How does a small protein grip a surface that mixes oily side chains with positive charges? The site on this target, an SCP2 domain-containing protein from Mucorales, sets methionine, tyrosine, valine and leucine beside lysine and arginine. A binder has to cover the nonpolar parts while compensating any polar groups it cuts off from water.

The target sequence is: MSSESPQLVSNLLLPELERQLTEDQNLWPNVKGLFIVTVTKKKKAAAIWYLLLQGKDIMPLITSSEEDARSGVKGKIRTVKVQVDDADLLNFITGGMTGVKAYMTGKIKVRGDLLLAQRLEEVFEKLGGRERAIEFIKNNEQALAMTNKSKL

The starting design, a 72-residue minibinder with three helices, is: SEAEDAELVALEDKAGAKGLPAMSFLRFFAKLNEKYFPEDEDDDEDDEEEKERRFRLYQRDMRNYLLNFLAQ

Every structure and every change in binding here comes from a predictive model, and none is measured at the bench. Each design makes one edit to the current lead, which at first is the starting design.

## Design 1: Asn33Phe

Binder Asn33, in helix 2, hydrogen-bonds to the backbone of target Val110 and rests against Leu114. Can an aromatic ring take its place?

The modelled interface deteriorates sharply, and the binder cannot be placed reliably. Phenylalanine has no side-chain group to make that hydrogen bond, which may be the cause.

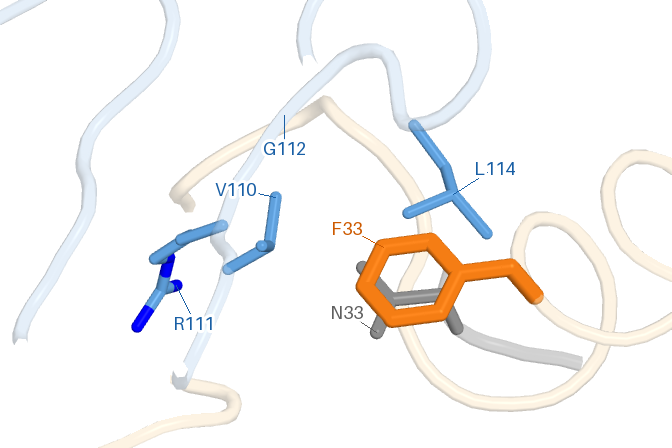
Asn33Phe, with the old side chain in gray, the new one in orange, and target Val110, Arg111, Gly112 and Leu114 in blue. Each close-up shows one of several predicted models, with close polar atoms joined by dashes; the text follows the consensus of the predictions, so the two can differ.

## Design 2: Gln59Gly

From helix 3, binder Gln59 forms a hydrogen bond with the backbone of target Met104. What happens when its side chain is removed?

Predicted binding is greatly reduced. Gly59 makes no lasting contact with the target, and binder Phe29 loses touch with target Tyr103. The missing bond probably matters, and glycine may also loosen the helix.

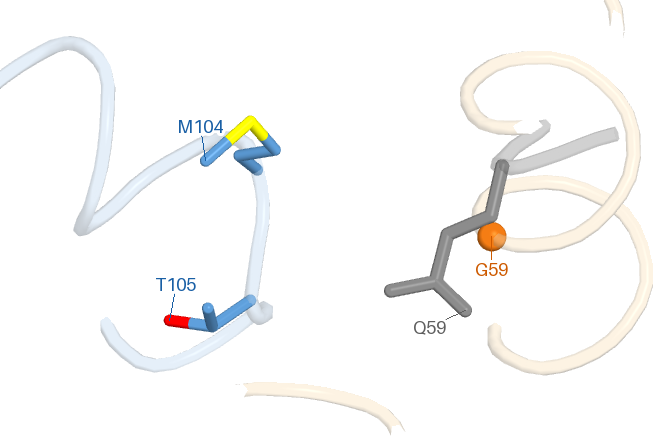
Gln59Gly beside target Met104 and Thr105.

## Design 3: Asn33Leu

Leucine is close to asparagine in size. Can it stand in for binder Asn33 against target Leu114 and the Val110 backbone?

The edit is predicted to be severely damaging, again with no dependable binding position. Since two nonpolar side chains of different sizes fare alike, the likely requirement is asparagine's hydrogen-bonding amide.

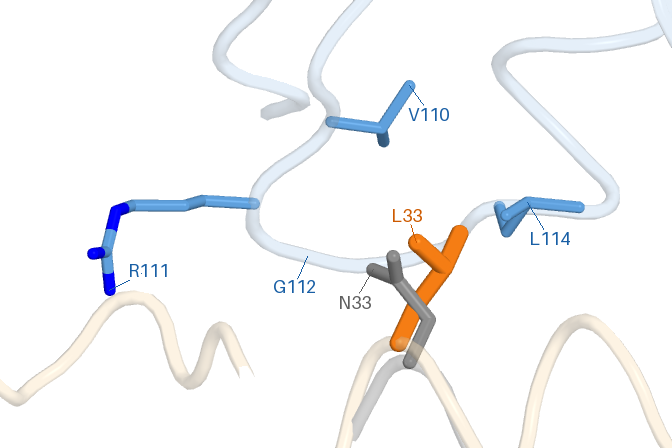
Asn33Leu laid onto the earlier design's pose, with target Val110, Arg111, Gly112 and Leu114.

## Design 4: Asp5Pro

Binder Asp5 sits early in helix 1, against target Thr105. How does a proline fare there?

It is predicted to be tolerated, and the starting design remains the current lead. Pro5 still meets Thr105, while binder Glu12 gains a salt bridge to target Lys101 and binder Asn33 a hydrogen bond to the backbone of target Gly112. Proline is often accepted near the beginning of a helix, and the negative charge appears dispensable.

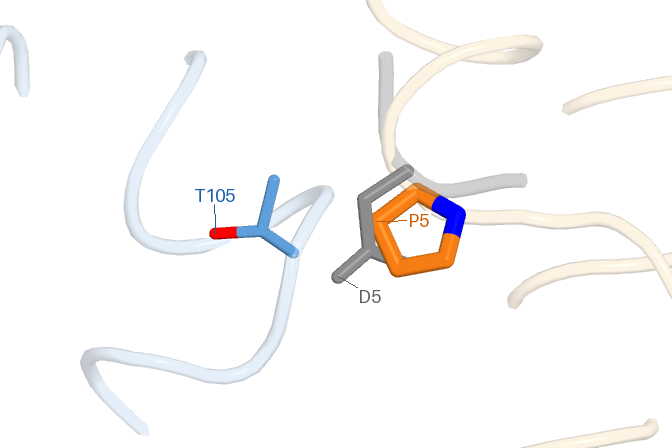
Asp5Pro next to target Thr105.

## Design 5: Asp46Ile

Binder Asp46 lies in an acidic loop and has no consistent contact with the target. Does an isoleucine there make any difference?

The modelled interface improves, and this design becomes the current lead. Ile46 only grazes target Arg111, but binder Glu41 now forms a salt bridge with that arginine. Binder Asn33 also adds contact with target Val110 and a hydrogen bond to the Gly112 backbone. The benefit may be indirect, with one fewer negative charge letting the loop settle differently.

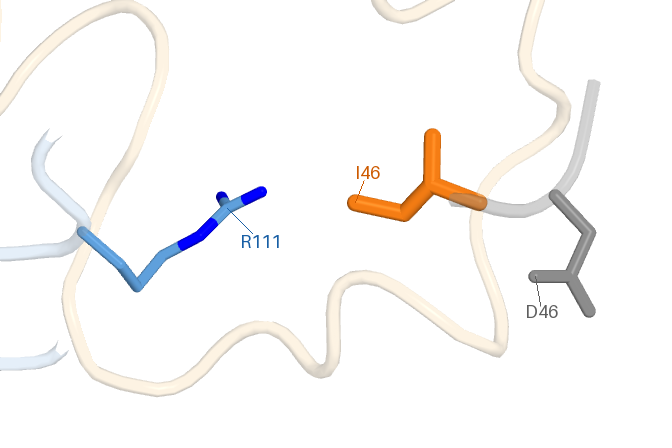
Asp46Ile near target Arg111, with the old binder laid onto the new pose.

## Design 6: Phe29Tyr

In helix 2, binder Phe29 nestles among target Val100, Tyr103, Met104 and Leu114. What does one added hydroxyl do?

This design is far inferior by the score. Tyr29 touches target Tyr103 and Val110 and hydrogen-bonds to the backbones of Ile108 and Val110, and the binder shifts. New contacts appear, including a salt bridge from binder Asp5 to target Lys107, but binder Ala30 leaves target Leu115 and binder Asn33 loses its recent gains. Satisfying the hydroxyl seems to pull the binder into a poorer position.

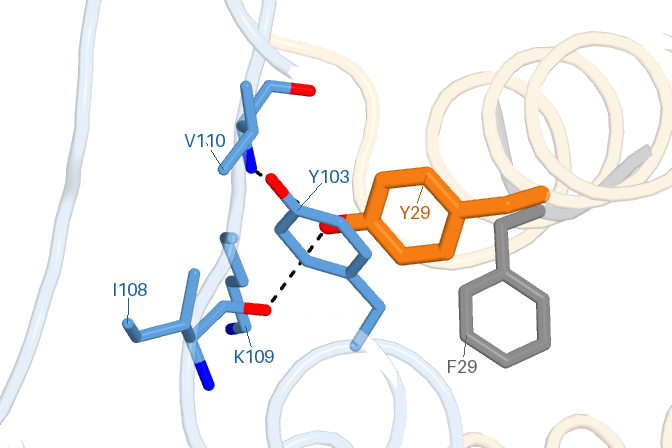
Phe29Tyr with target Tyr103, Ile108, Lys109 and Val110, the old binder laid onto the new pose.

## Design 7: Tyr58Met

Binder Tyr58, in helix 3, just brushes target Tyr103 and Leu114. What follows if a flexible methionine replaces the ring?

Predicted binding is improved, so Tyr58Met joins Asp46Ile in the current lead. Met58 has no stable target contact in this model. Binder Phe29 loses target Val100, and binder Asn33 gives up its packing against target Val110 and its bond to Gly112. These contacts do not explain the gain.

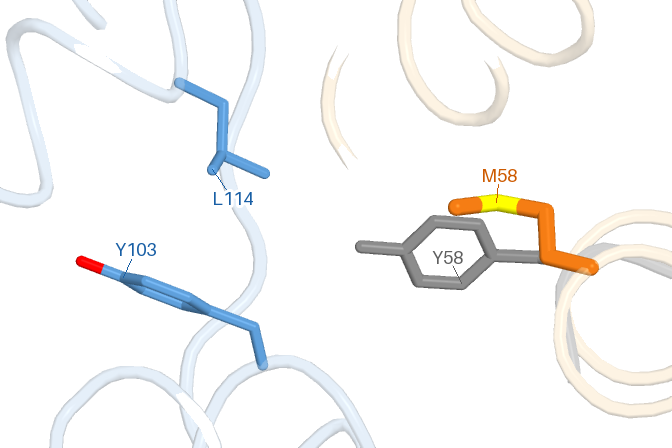
Tyr58Met with target Tyr103 and Leu114.

## Design 8: Ala30Asp

Binder Ala30, in helix 2, lies against target Leu115. How does this spot respond to a charge?

Predicted binding is essentially unchanged, and the edit is not kept. Asp30 touches target Leu114 and Leu115 and hydrogen-bonds to the Leu114 backbone, but it also approaches the negative Asp113. Binder Asn33 regains its bond to target Gly112 while losing Leu114. The gains and penalties plausibly cancel.

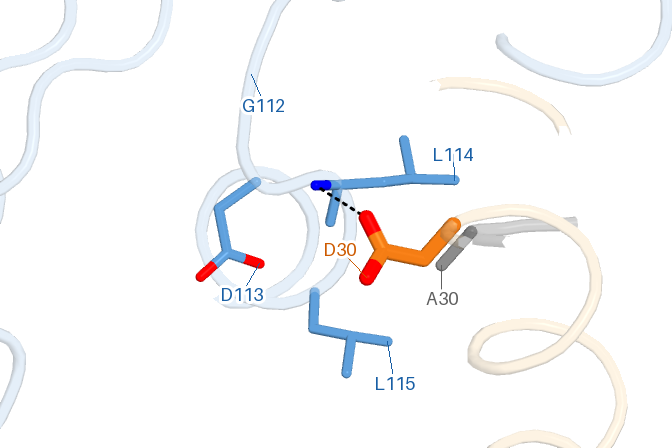
Ala30Asp with target Gly112, Asp113, Leu114 and Leu115.

## Design 9: Asp5Tyr

Binder Asp5 still rests on target Thr105. What if it becomes a tyrosine?

The modelled interface deteriorates markedly. Tyr5 touches the same threonine, so the contacts offer no clear reason. Given that proline is tolerated, the bulky ring is a likelier culprit than the lost charge.

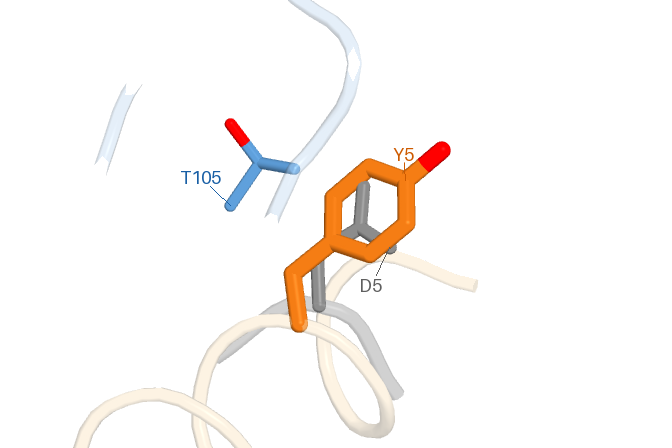
Asp5Tyr beside target Thr105.

## Design 10: Phe29Leu

In the current lead, binder Phe29 contacts target Tyr103 and Leu114. How does a smaller nonpolar side chain compare?

Leucine is superior by the score, and Phe29Leu is carried forward. Leu29 keeps the Tyr103 contact, and binder Asn33 gains a hydrogen bond to that tyrosine. Binder Leu26 trades target Val100 and Tyr103 for Leu115, while binder Ala30 reaches target Leu114. A compact side chain with no hydroxyl to satisfy may let helix 2 sit more snugly.

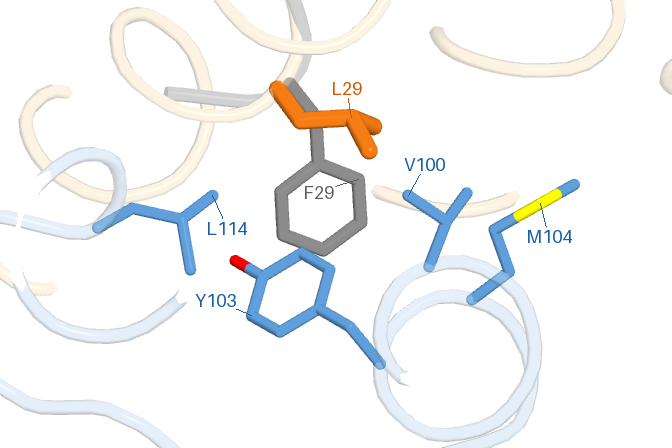
Phe29Leu among target Val100, Tyr103, Met104 and Leu114.

## Design 11: Met62Tyr

Binder Met62, in helix 3, presses against target Tyr103 and Met104. Can tyrosine do the same job?

The edit is predicted to be highly damaging. Tyr62 retains only Met104. Although binder Leu29 picks up target Val100 and Met104, binder Leu8, Glu12 and Phe25 all lose that methionine. The rigid ring probably disturbs the cluster of side chains around it.

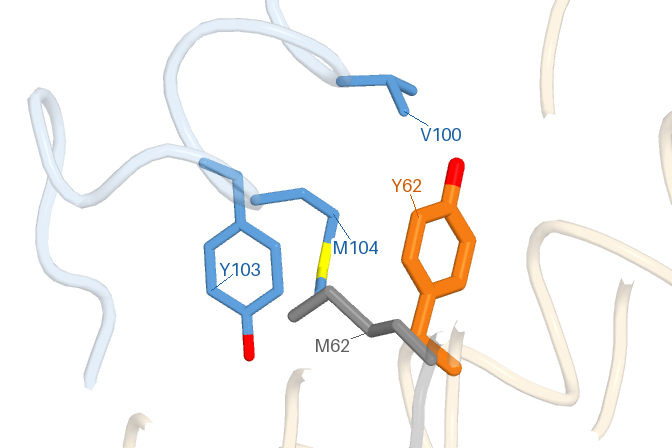
Met62Tyr with target Val100, Tyr103 and Met104.

## Design 12: Leu8Phe

Binder Leu8 meets target Met104 from helix 1. What does a ring do on this side of the methionine?

The modelled interface holds steady, and the current lead keeps its leucine. Phe8 makes the same contact, which suggests that either nonpolar side chain covers this part of Met104 adequately.

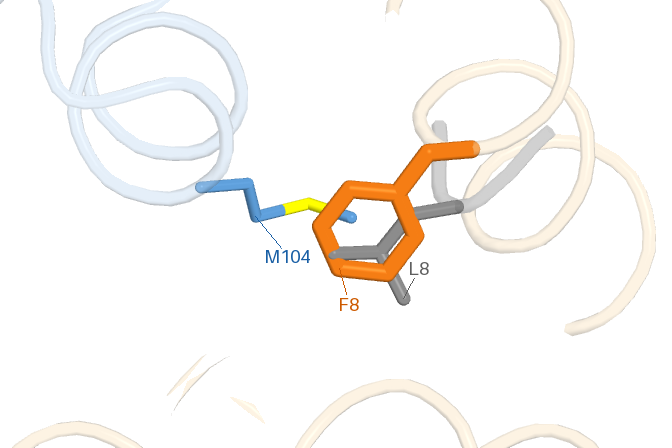
Leu8Phe against target Met104.

## Design 13: Val9Leu

Next along helix 1, binder Val9 touches target Lys101. Does a longer reach matter?

The two designs are about level by the score, so valine stays. Leu9 extends to target Met104 and Thr105 as well as Lys101, but the extra contacts apparently add little where other binder residues already provide cover.

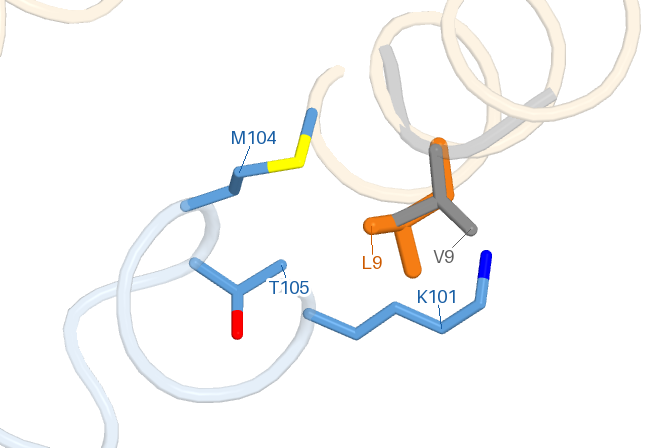
Val9Leu with target Lys101, Met104 and Thr105.

## Design 14: Phe37Tyr

Binder Phe37, in the loop after helix 2, leans on target Arg111. What does a hydroxyl do on this ring?

It is predicted to be tolerated, with no clear gain, and is not adopted. Tyr37 lies against Arg111 too. The ring presumably supplies the contact, as aromatic rings often do with arginine.

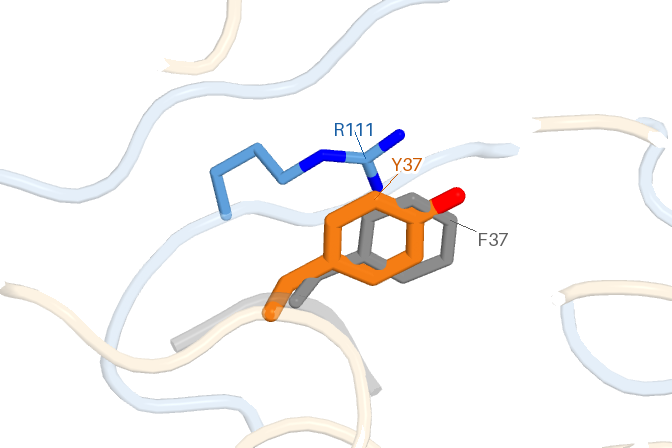
Phe37Tyr beside target Arg111.

## Design 15: Glu39Asp

In the same loop, binder Glu39 rests against target Gly112. What comes of shortening it by one carbon?

Predicted binding is about the same, and the current lead stands. Asp39 hydrogen-bonds to the Gly112 backbone, seemingly exchanging one contact for another of similar worth while preserving the charge.

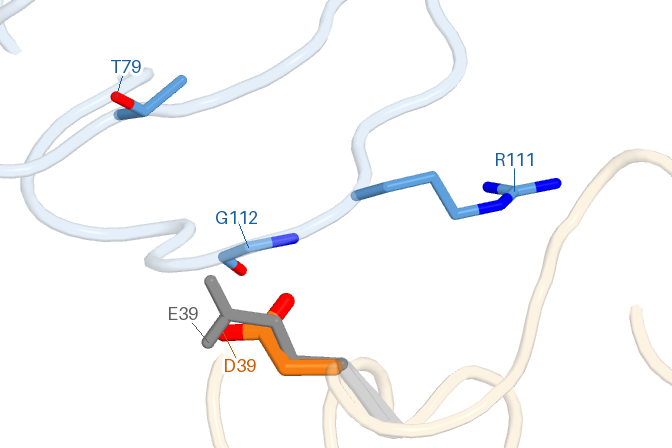
Glu39Asp with target Thr79, Arg111 and Gly112.

## Design 16: Phe25Leu

Binder Phe25, in helix 2, covers target Val100 and Met104. How does leucine serve here?

The modelled interface neither improves nor deteriorates appreciably, and phenylalanine is retained. Leu25 only skims Val100, but binder Leu29 now reaches Met104, which may make up the difference.

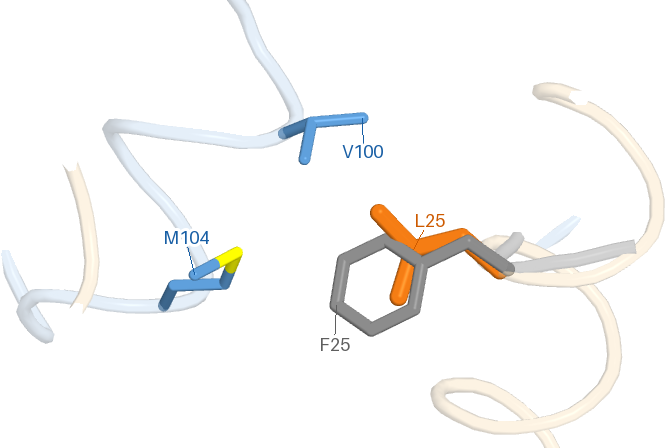
Phe25Leu near target Val100 and Met104.

## What the target asks of a binder

The best design overall is design 10, Asp46Ile/Tyr58Met/Phe29Leu. It is far superior to the start by the score, and its interface is predicted with confidence.

Its sequence is: SEAEDAELVALEDKAGAKGLPAMSFLRFLAKLNEKYFPEDEDDDEIDEEEKERRFRLMQRDMRNYLLNFLAQ

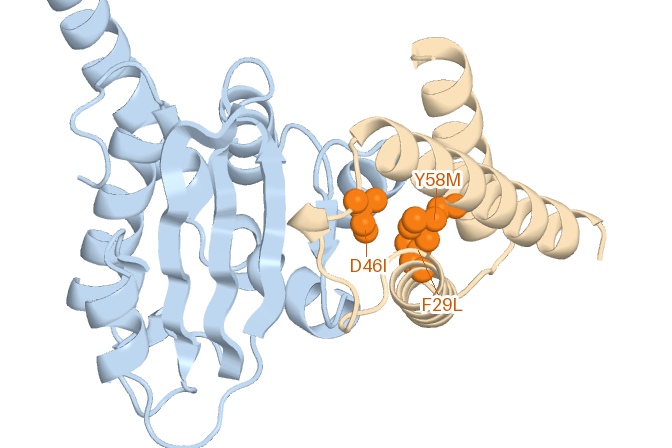
The whole final complex, with the target in pale blue, the binder in pale orange and the side chains of Asp46Ile/Tyr58Met/Phe29Leu as orange spheres.

So what do the predictions favor? They favor nonpolar cover for the target helix bearing Tyr103 and Met104. Binder Leu8, Phe25 and Met62 surround the methionine, while Leu29, Met62 and, in the final model, Met58 meet the tyrosine. Binder Leu26 and Ala30 extend the cover to target Leu115. On the binder, leucine is preferred at position 29 and methionine over tyrosine at 58 and 62, whereas 8, 9 and 25 accept the nonpolar alternatives tried.

They also favor amide side chains that bond to the target's backbone: binder Asn33 to Val110 and Gly112, and binder Gln59 to Met104. Around these, binder Glu12 and Asp13 pair with target Lys101, and target Arg111 receives both binder Asp43 and an aromatic ring at binder position 37. In the binder's acidic loop, isoleucine is preferred to aspartate at 46.

The predictions argue against a nonpolar replacement at binder position 33, glycine at 59, and tyrosine at 5, 29 or 62. They give little reward for extra contacts alone, so an edit is best judged by what happens across the whole interface.